Substitutions in a nanobody designed against RecX

The starting design was a nanobody (VHH) against the bacterial regulatory protein RecX, and it had no reliably predicted position on that target. All structures and outcomes described here were computed from models of the interface, not measured.

Target sequence: MNQLQTQKAKAARMSQADQLLISIILKNTKVTQEQMDQALSDVANAKKESRELDLAHAILENNWLSRAELYKLVKARNYALIRQEDKRLGRRMFRKNFITKTQLDEALAFQRQLFKALGDIKRVESILMDDGHIGPDQVREIWAEYTSYLKRRGDQPVEPKTDPSLMKRG

Starting nanobody: QLQLVESGGGLVQAGGSLRLSCTASGSSYFMGWFRQGPGKEREFVASIFRNRRVDYYADSVKGRFTISRDNAKNTLYLQMNSLKSEDTAVYYCAAIPLDDTDYTFKHWGKGTRVTVSS

Predicted starting complex, target first:
């Protein structure tokens, strides 16, 4: 295994959140692939200079999107990441007979309804606990198994971040 | 077109209680309360989803506020207990129409002001 293959594997894992944000921006805005390539180059150059610059701020600095537009897109990225992880966790809960398929499907549907209606990202385990379908000990067990599985793969749980500087203030 | 009219706002001392009402001119899929405090963005407070058994609350009001609905009167209520100064805001009723497939709040009342004094 050579150093280049290791770097490609780390870059792919480390940029999953950025890959999804890129896709959401390109599909839902007038930002072009050329503009995106410039923003990605700016992020890479900042890293060479040991300067902190994430993709969202690189785009904001170029004024291709308003702060409000970018905030919504970052939130949509965070929702998609959490939802994908929650589907994996939900399948584990189902396989252990902690919940039924119907309970999982209803919780996932409500998660979508909450995001669409309120912009709120509520985890499926919280919805299932609120409905009385799963308890805290069962949730802890599922997380212990899931994090152990991820560690063996060199992965970690989703930790979506929203920079406070993107938030609109009154 | 669905119309929403809020009432019941006013001045109340901290620790006090207040009940807000929102009367709708027709049926809706989902109704909720939002608020906007001085210098703040509008935030979610509480909601009732027609197809859910559990009412939904923001963490900041859970245990102090109770949402309810009288379907015969097309009226949504918000019972606010143990009020704090940070609850001072204009409170808005909002609704999602029955035929909305995107679950977007499209109908908003004009709001009712709640001021909590120390």
């Amino acid at each position: 295994m050579n150093q280049l293959q290791t770097q490609k594997a780390k870059a792919a894992r480390m940029s999953q959140a950025d890959q999804l944000l890129i896709s959401i921006i390109l599909k839902n805005t007038k930002v072009t692939q050329e503009q995106m390539d410039q923003a990605l180059s700016d992020v890479a150059n900042a890293k060479k200079e040991s300067r902190e610059l994430d993709l969202a701020h690189a785009i904001l600095e170029n004024n291709w999107l308003s702060r409000a537009e970018l905030y919504k897109l970052v939130k949509a990225r965070n929702y998609a990441l959490i939802r994908q992880e929650d589907k994996r966790l939900g399948r584990r809960m189902f396989r252990k007979n902690f919940i039924t398929k119907t309970q999982l499907d209803e919780a996932l549907a409500f998660q979508r309804q909450l995001f669409k209606a309120l912009g709120d990202i509520k985890r499926v385990e919280s919805i299932l606990m609120d409905d009385g379908h799963i308890g805290p000990d069962q949730v802890r067990e599922i997380w212990a198994e899931y994090t152990s599985y991820l560690k063996r793969r060199g992965d970690q749980p989703v930790e979506p971040k929203t920079d406070p500087s993107l938030m609109k203030r009154g | 077109q669905l119309q929403l009219v809020e009432s019941g706002g006013g001045l109340v001392q901290a620790g006090g209680s207040l009940r807000l009402s929102c009367t709708a001119s027709g049926s809706s899929y989902f109704m909720g309360w939002f608020r906007q405090g001085p210098g703040k963005e509008r935030e979610f407070v509480a909601s009732i989803f027609r197809n859910r058994r559990v009412d939904y609350y923001a963490d900041s009001v859970k245990g102090r506020f109770t949402i309810s609905r009288d379907n015969a009167k097309n009226t949504l209520y918000l019972q606010m207990n143990s009020l704090k100064s940070e609850d001072t805001a204009v409170y808005y009723c909002a609704a999602i129409p029955l035929d909305d497939t995107d679950y977007t709040f499209k109908h908003w009342g004009k709001g009712t002001r709640v001021t909590v004094s120390s």

Numbering runs sequentially along each chain and follows no antibody scheme. Every substitution was made in the nanobody, on the best design so far, called the baseline.

Design 1 carried Phe49Ile, Tyr56Phe and Phe105Pro, at three aromatic positions whose contacts could not be assigned. Introducing them lowered the predicted affinity. The nanobody still had no dependable placement, so no contact explained the loss.

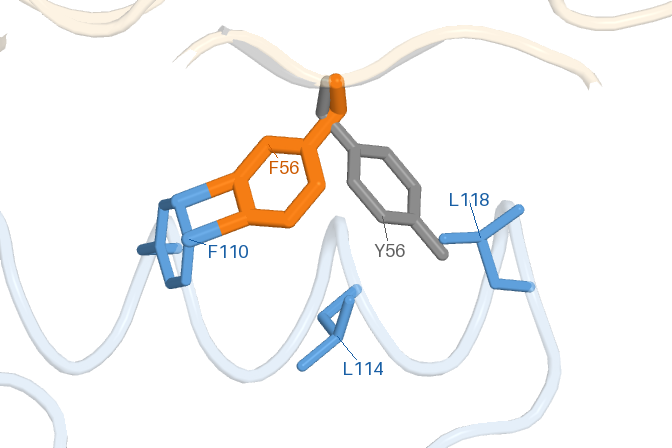
Tyr56Phe near RecX Phe110, Leu114 and Leu118, with the old binder overlaid on the new pose, the old side chain gray, the new one orange and target residues blue. The close-ups each come from a single predicted structure, whose polar contacts are dashed; the text follows the consensus of the predictions, so the two can differ.

Design 2 altered the starting nanobody by Phe30Trp, Tyr56Pro, Tyr103Leu and Phe105Val, again at aromatic residues with unknown partners. Its modelled grip loosened, and its position remained uncertain. Proline can disrupt a beta strand, but its effect could not be separated from the rest.

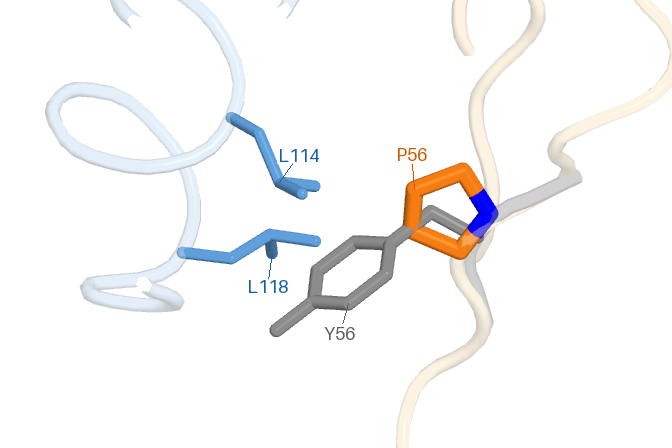
Tyr56Pro near RecX Leu114 and Leu118, with the old binder overlaid on the new pose.

In design 3 the starting nanobody took on Phe30Ile, Val54Thr and Lys106Asp, removing a ring, adding a hydroxyl and reversing a charge. The result was a predicted loss of binding, with no trustworthy interface to account for it.

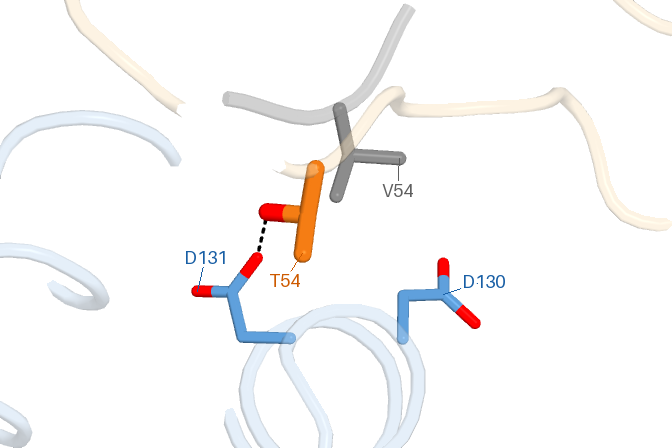
Val54Thr near RecX Asp130 and Asp131.

Design 4 combined Arg52Leu, Tyr56Phe, Ile96Tyr and Thr101Arg, moving a positive charge from the second binding loop to the third. Introducing these lowered the computed affinity. The placement was again too uncertain to interpret, and the starting design remained the baseline.

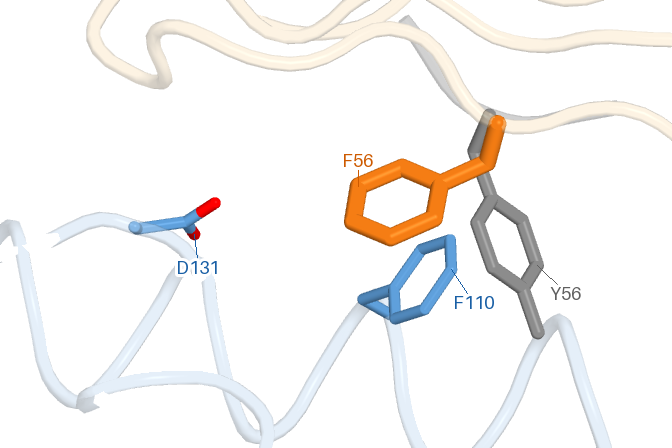
Tyr56Phe with RecX Phe110 and Asp131, the old binder overlaid on the new pose.

Design 5 altered the nanobody by Phe30Val alone, replacing a first-loop ring of unknown contacts with a small branched side chain. The predicted grip tightened, and this became the baseline. The nanobody now had a definite position, although Val30 made no consistent contact with RecX. The benefit was probably indirect, perhaps through loop shape. The similar isoleucine in design 3 had not brought a gain, but it had come with two other substitutions.

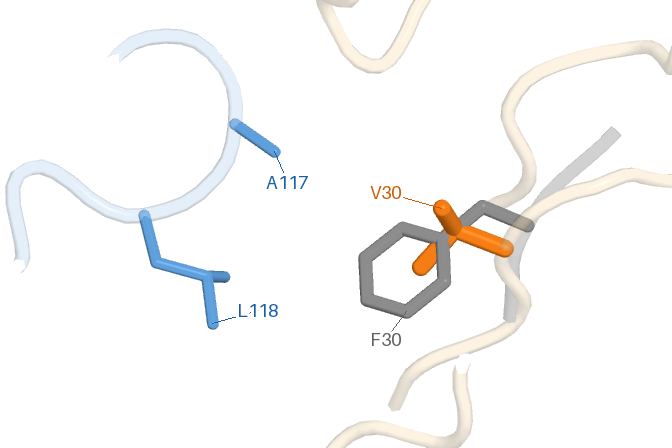
Phe30Val, shown with RecX Ala117 and Leu118.

In design 6 the baseline took on Tyr29Asn, Asp100Asn, Thr101Pro and Tyr103Phe. Tyr29 had rested against RecX Gln113 and hydrogen-bonded to it, Asp100 had no regular partner, and Thr101 had grazed RecX Lys116. Tyr103 had lain against RecX Gln113 and Lys116 and shared a backbone-to-backbone hydrogen bond with RecX Ala117. The result was a large improvement in predicted binding, and all four substitutions were carried forward.

Neither asparagine engaged the target consistently. Pro101 made a backbone hydrogen bond to RecX Lys116, and Phe103 covered RecX Gln113, Lys116 and Ala117. Elsewhere, nanobody Phe34 met RecX Leu118 as nanobody Phe49 and Phe105 eased off it. Nanobody Tyr56 left RecX Phe110 to contact and hydrogen-bond with RecX Asp120. Proline may have stiffened the third loop, and phenylalanine may have suited the nonpolar surface around the target's Ala117, but no substitution was isolated.

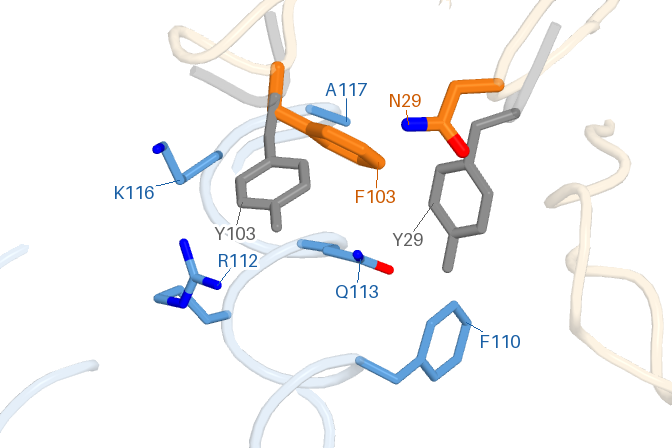
Tyr103Phe and Tyr29Asn with RecX Phe110, Arg112, Gln113, Lys116 and Ala117.

Design 7 carried only Arg52Glu. Arg52 had leaned on RecX Phe110 and formed a salt bridge with RecX Asp131. Introducing glutamate sharply lowered the predicted affinity, and the nanobody lost its defined position. The likely reason was that a shorter, negative side chain now faced a negative aspartate, turning attraction into repulsion and offering less surface to the neighbouring ring.

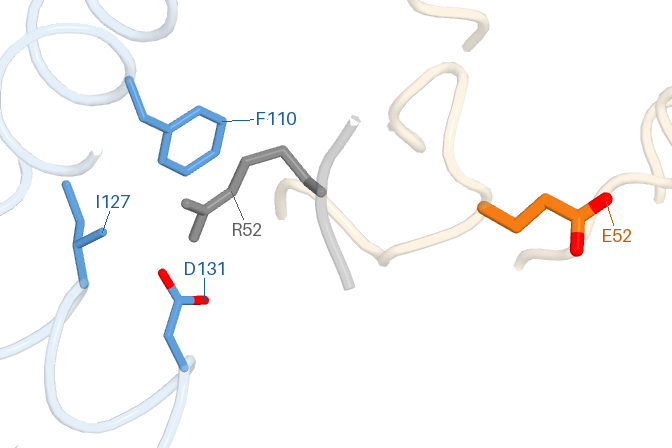
Arg52Glu overlaid on the baseline pose, with RecX Phe110, Ile127 and Asp131.

Design 8 altered the baseline by Phe49Met, Arg53Tyr and Phe103Ser. Phe49 had sat against RecX Phe110 and Leu114, Arg53 had hydrogen-bonded to the backbone of RecX Asp131, and Phe103 had covered RecX Gln113, Lys116 and Ala117. The modelled grip loosened greatly, leaving no reliable placement. Removing two rings from the target helix and an arginine from nearby probably weakened several supports at once.

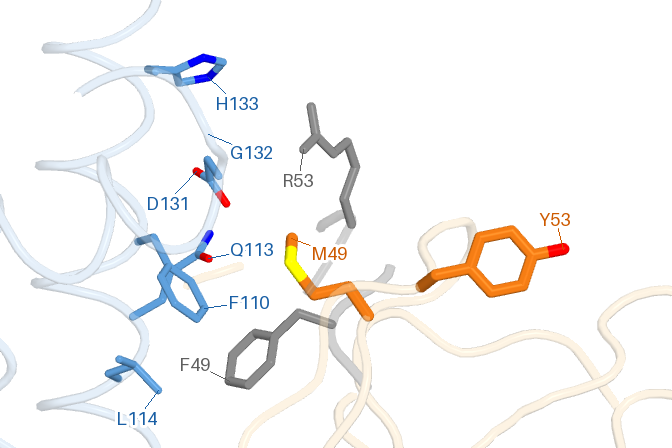
Phe49Met and Arg53Tyr overlaid on the baseline pose, with RecX Phe110, Gln113, Leu114 and Asp131.

In design 9 the baseline took on Phe49Tyr, Arg52Ser, Ile96Asn and Phe105Pro. Phe49 had contacted RecX Phe110 and Leu114, and Arg52 RecX Phe110 and Asp131. Ile96 and Phe105 had brushed RecX Ala117, the latter also reaching RecX Leu118. The result was a large predicted loss of binding and an unresolved position. Serine could not keep the salt bridge, and added polarity probably suited the hydrophobic surface poorly, though each substitution's share was unknown.

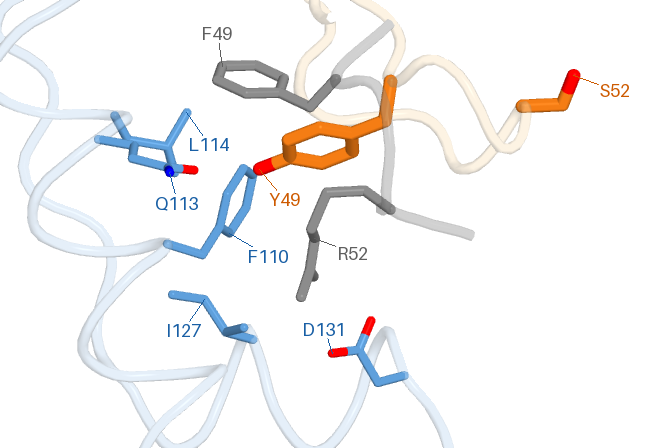
Phe49Tyr and Arg52Ser overlaid on the baseline pose, with RecX Phe110, Leu114, Ile127 and Asp131.

Design 10 combined Asn51Lys, Val54Ser, Asp55Ile and Pro97Ala. Of the old residues, only Val54 had a regular partner, RecX Asp130. Introducing the set lowered the expected affinity, so design 6 stayed the baseline. Ser54 only skimmed RecX Phe110, and the other three made no lasting contact. Nanobody Phe49 gained RecX Leu118, and nanobody Ile96 and Phe105 settled onto RecX Ala117. However, nanobody Phe34 lost RecX Leu118, and nanobody Tyr56 lost its packing and hydrogen bond with RecX Asp120. This mixed exchange did not clearly explain the decline.

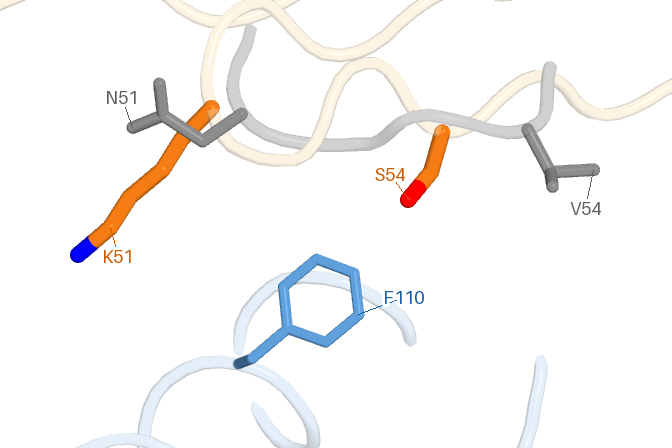
Val54Ser and Asn51Lys with RecX Phe110, the old binder overlaid on the new pose.

Design 11 altered three neighbours by Arg52Trp, Arg53Leu and Val54Tyr. Both arginines had engaged RecX Asp131, Arg52 had also touched RecX Phe110, and Val54 had rested on RecX Asp130. The predicted grip loosened greatly, and the nanobody could no longer be placed with confidence. Bulky, uncharged side chains were probably a poor match for this acidic patch.

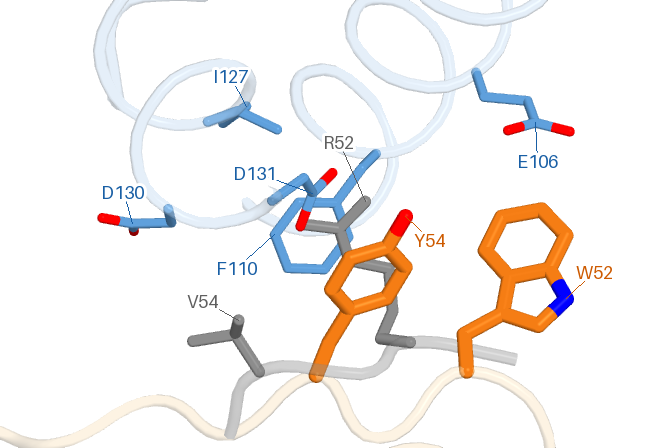
Arg52Trp and Val54Tyr overlaid on the baseline pose, with RecX Glu106, Phe110, Ile127, Asp130 and Asp131.

In design 12 the baseline took on Arg50Ile, Asn51Lys and Pro97Ala, all at positions without sustained target contact. The result was an improvement in predicted binding, and this became the baseline. The new residues also lacked regular partners, but contacts shifted around them. Nanobody Phe49, Tyr56 and Ile96 gained packing against RecX Leu118, Phe110 and Ala117, respectively. Nanobody Phe34 and Val54 came away from RecX Leu118 and Asp130, and Tyr56 gave up its hydrogen bond to RecX Asp120.

The loops may have settled more favorably on the hydrophobic helix face. Design 10 had shared Asn51Lys and Pro97Ala, so the accompanying substitutions seemed to matter, but Arg50Ile was never tested alone.

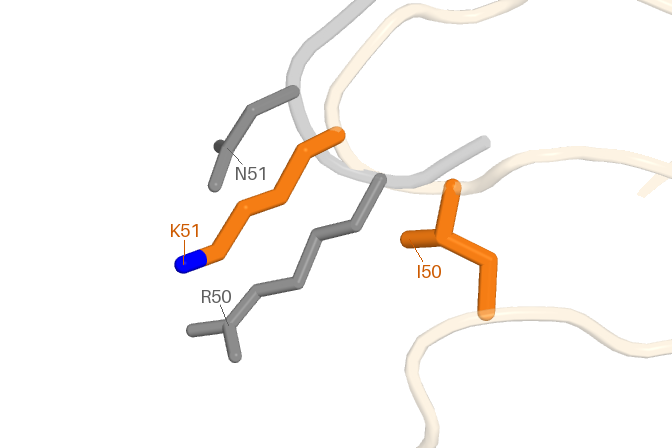
Asn51Lys and Arg50Ile, with no target residue close enough to be drawn.

Design 13 carried Phe49Leu, Arg52Gly, Tyr56Phe and Phe105Leu. Phe49 and Tyr56 had both pressed against RecX Phe110, Leu114 and Leu118, with Phe49 also reaching RecX Gln113. Arg52 had held RecX Phe110 and Asp131, and Phe105 had covered RecX Ala117 and Leu118. Introducing the four sharply lowered the computed affinity and left no credible placement. Glycine removed the salt bridge, and the leucines probably filled the space less well than the rings had.

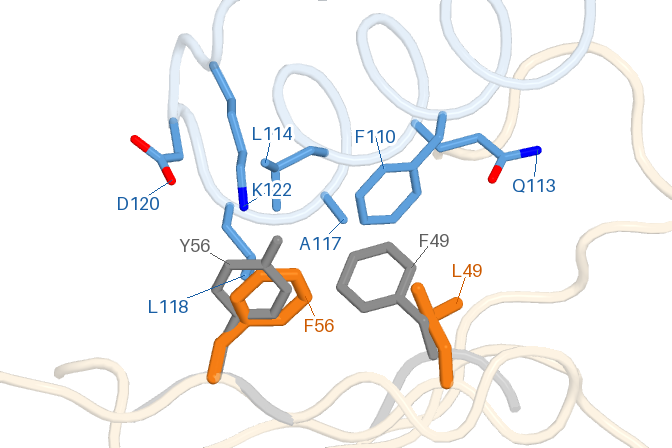
Tyr56Phe and Phe49Leu overlaid on the baseline pose, with RecX Phe110, Leu114, Leu118 and Asp120.

Design 14 altered the baseline by Phe49Ser alone, replacing the ring that had spanned RecX Phe110, Gln113, Leu114 and Leu118. The modelled grip loosened greatly, and the position became uncertain. A small polar side chain presumably left a gap over successive turns of the helix, suggesting that Phe49 was a central anchor.

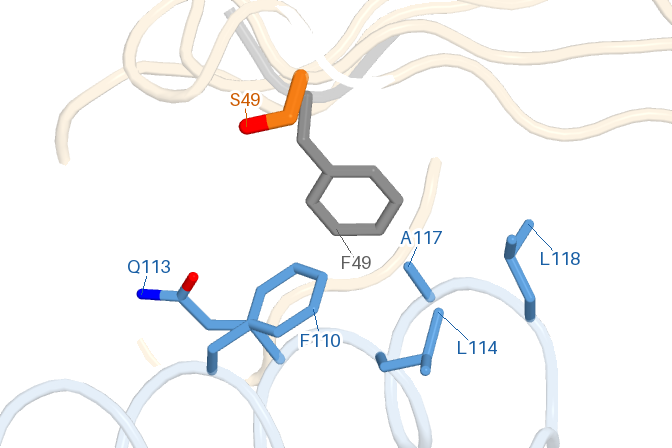
Phe49Ser overlaid on the baseline pose, with RecX Phe110, Gln113, Leu114, Ala117 and Leu118.

In design 15 the baseline took on Ser47Ile, Tyr56Phe, Phe103Gln and Phe105Met. Ser47 had grazed RecX Leu118, and Tyr56 had contacted RecX Phe110, Leu114 and Leu118. Phe103 had lain on RecX Gln113 and Ala117, hydrogen-bonding backbone to backbone with the latter, and Phe105 had covered RecX Ala117 and Leu118. The result was a predicted loss of binding, and the set was not kept.

Ile47 fitted against RecX Leu118 and Phe56 retained RecX Phe110 and Leu114, but Gln103 and Met105 made no persistent contact. Nanobody Leu98 gained RecX Gln113, while nanobody Phe49 lost RecX Leu118 and nanobody Pro101 lost a backbone hydrogen bond to RecX Arg112. Losing the third-loop rings plausibly outweighed the new packing.

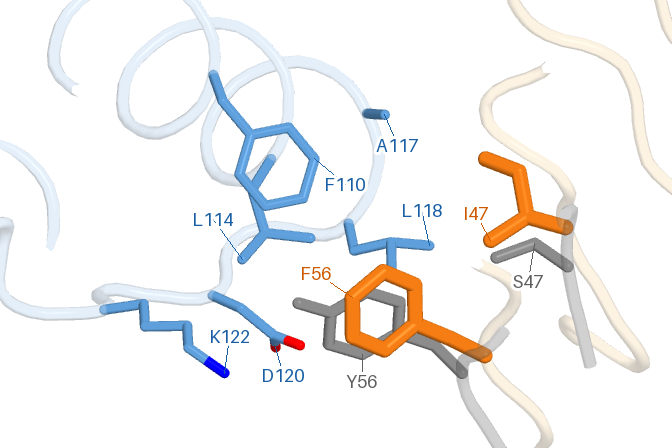
Tyr56Phe and Ser47Ile with RecX Phe110, Leu114, Ala117 and Leu118.

The best overall was design 12, carrying Tyr29Asn, Phe30Val, Arg50Ile, Asn51Lys, Pro97Ala, Asp100Asn, Thr101Pro and Tyr103Phe. Its predicted binding was far better than the start's, with moderate confidence in the interface.

Final nanobody: QLQLVESGGGLVQAGGSLRLSCTASGSSNVMGWFRQGPGKEREFVASIFIKRRVDYYADSVKGRFTISRDNAKNTLYLQMNSLKSEDTAVYYCAAIALDNPDFTFKHWGKGTRVTVSS

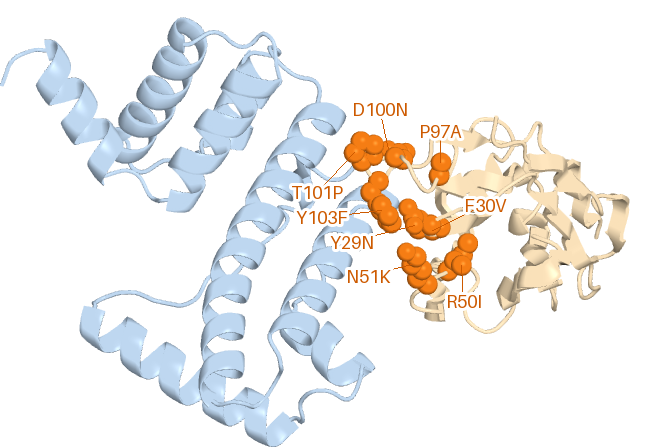
The whole final complex, with RecX pale blue, the nanobody pale orange and side chains that differ from the start as orange spheres.

The predictions favored a binder that laid aromatic rings over the helical RecX surface of Phe110, Gln113, Leu114, Ala117 and Leu118. Nanobody Phe49 had the clearest support, while Tyr56, Phe103 and Phe105 extended the cover but were changed only in groups. They also favored a long, positive side chain at nanobody position 52, where arginine joined RecX Phe110 to Asp131. Around this core, nanobody Phe44 and Ile96 supplied nonpolar contact with RecX Leu118 and Ala117, nanobody Pro101 made a backbone hydrogen bond to RecX Arg112, and nanobody Glu41 formed a salt bridge with RecX Lys168. Residues outside the contact surface mattered too, with valine preferred to phenylalanine at nanobody position 30. The predictions disfavored a negative charge at nanobody position 52, a small polar residue at 49, and combinations that removed the arginines facing RecX Asp131 or the rings at nanobody positions 103 and 105.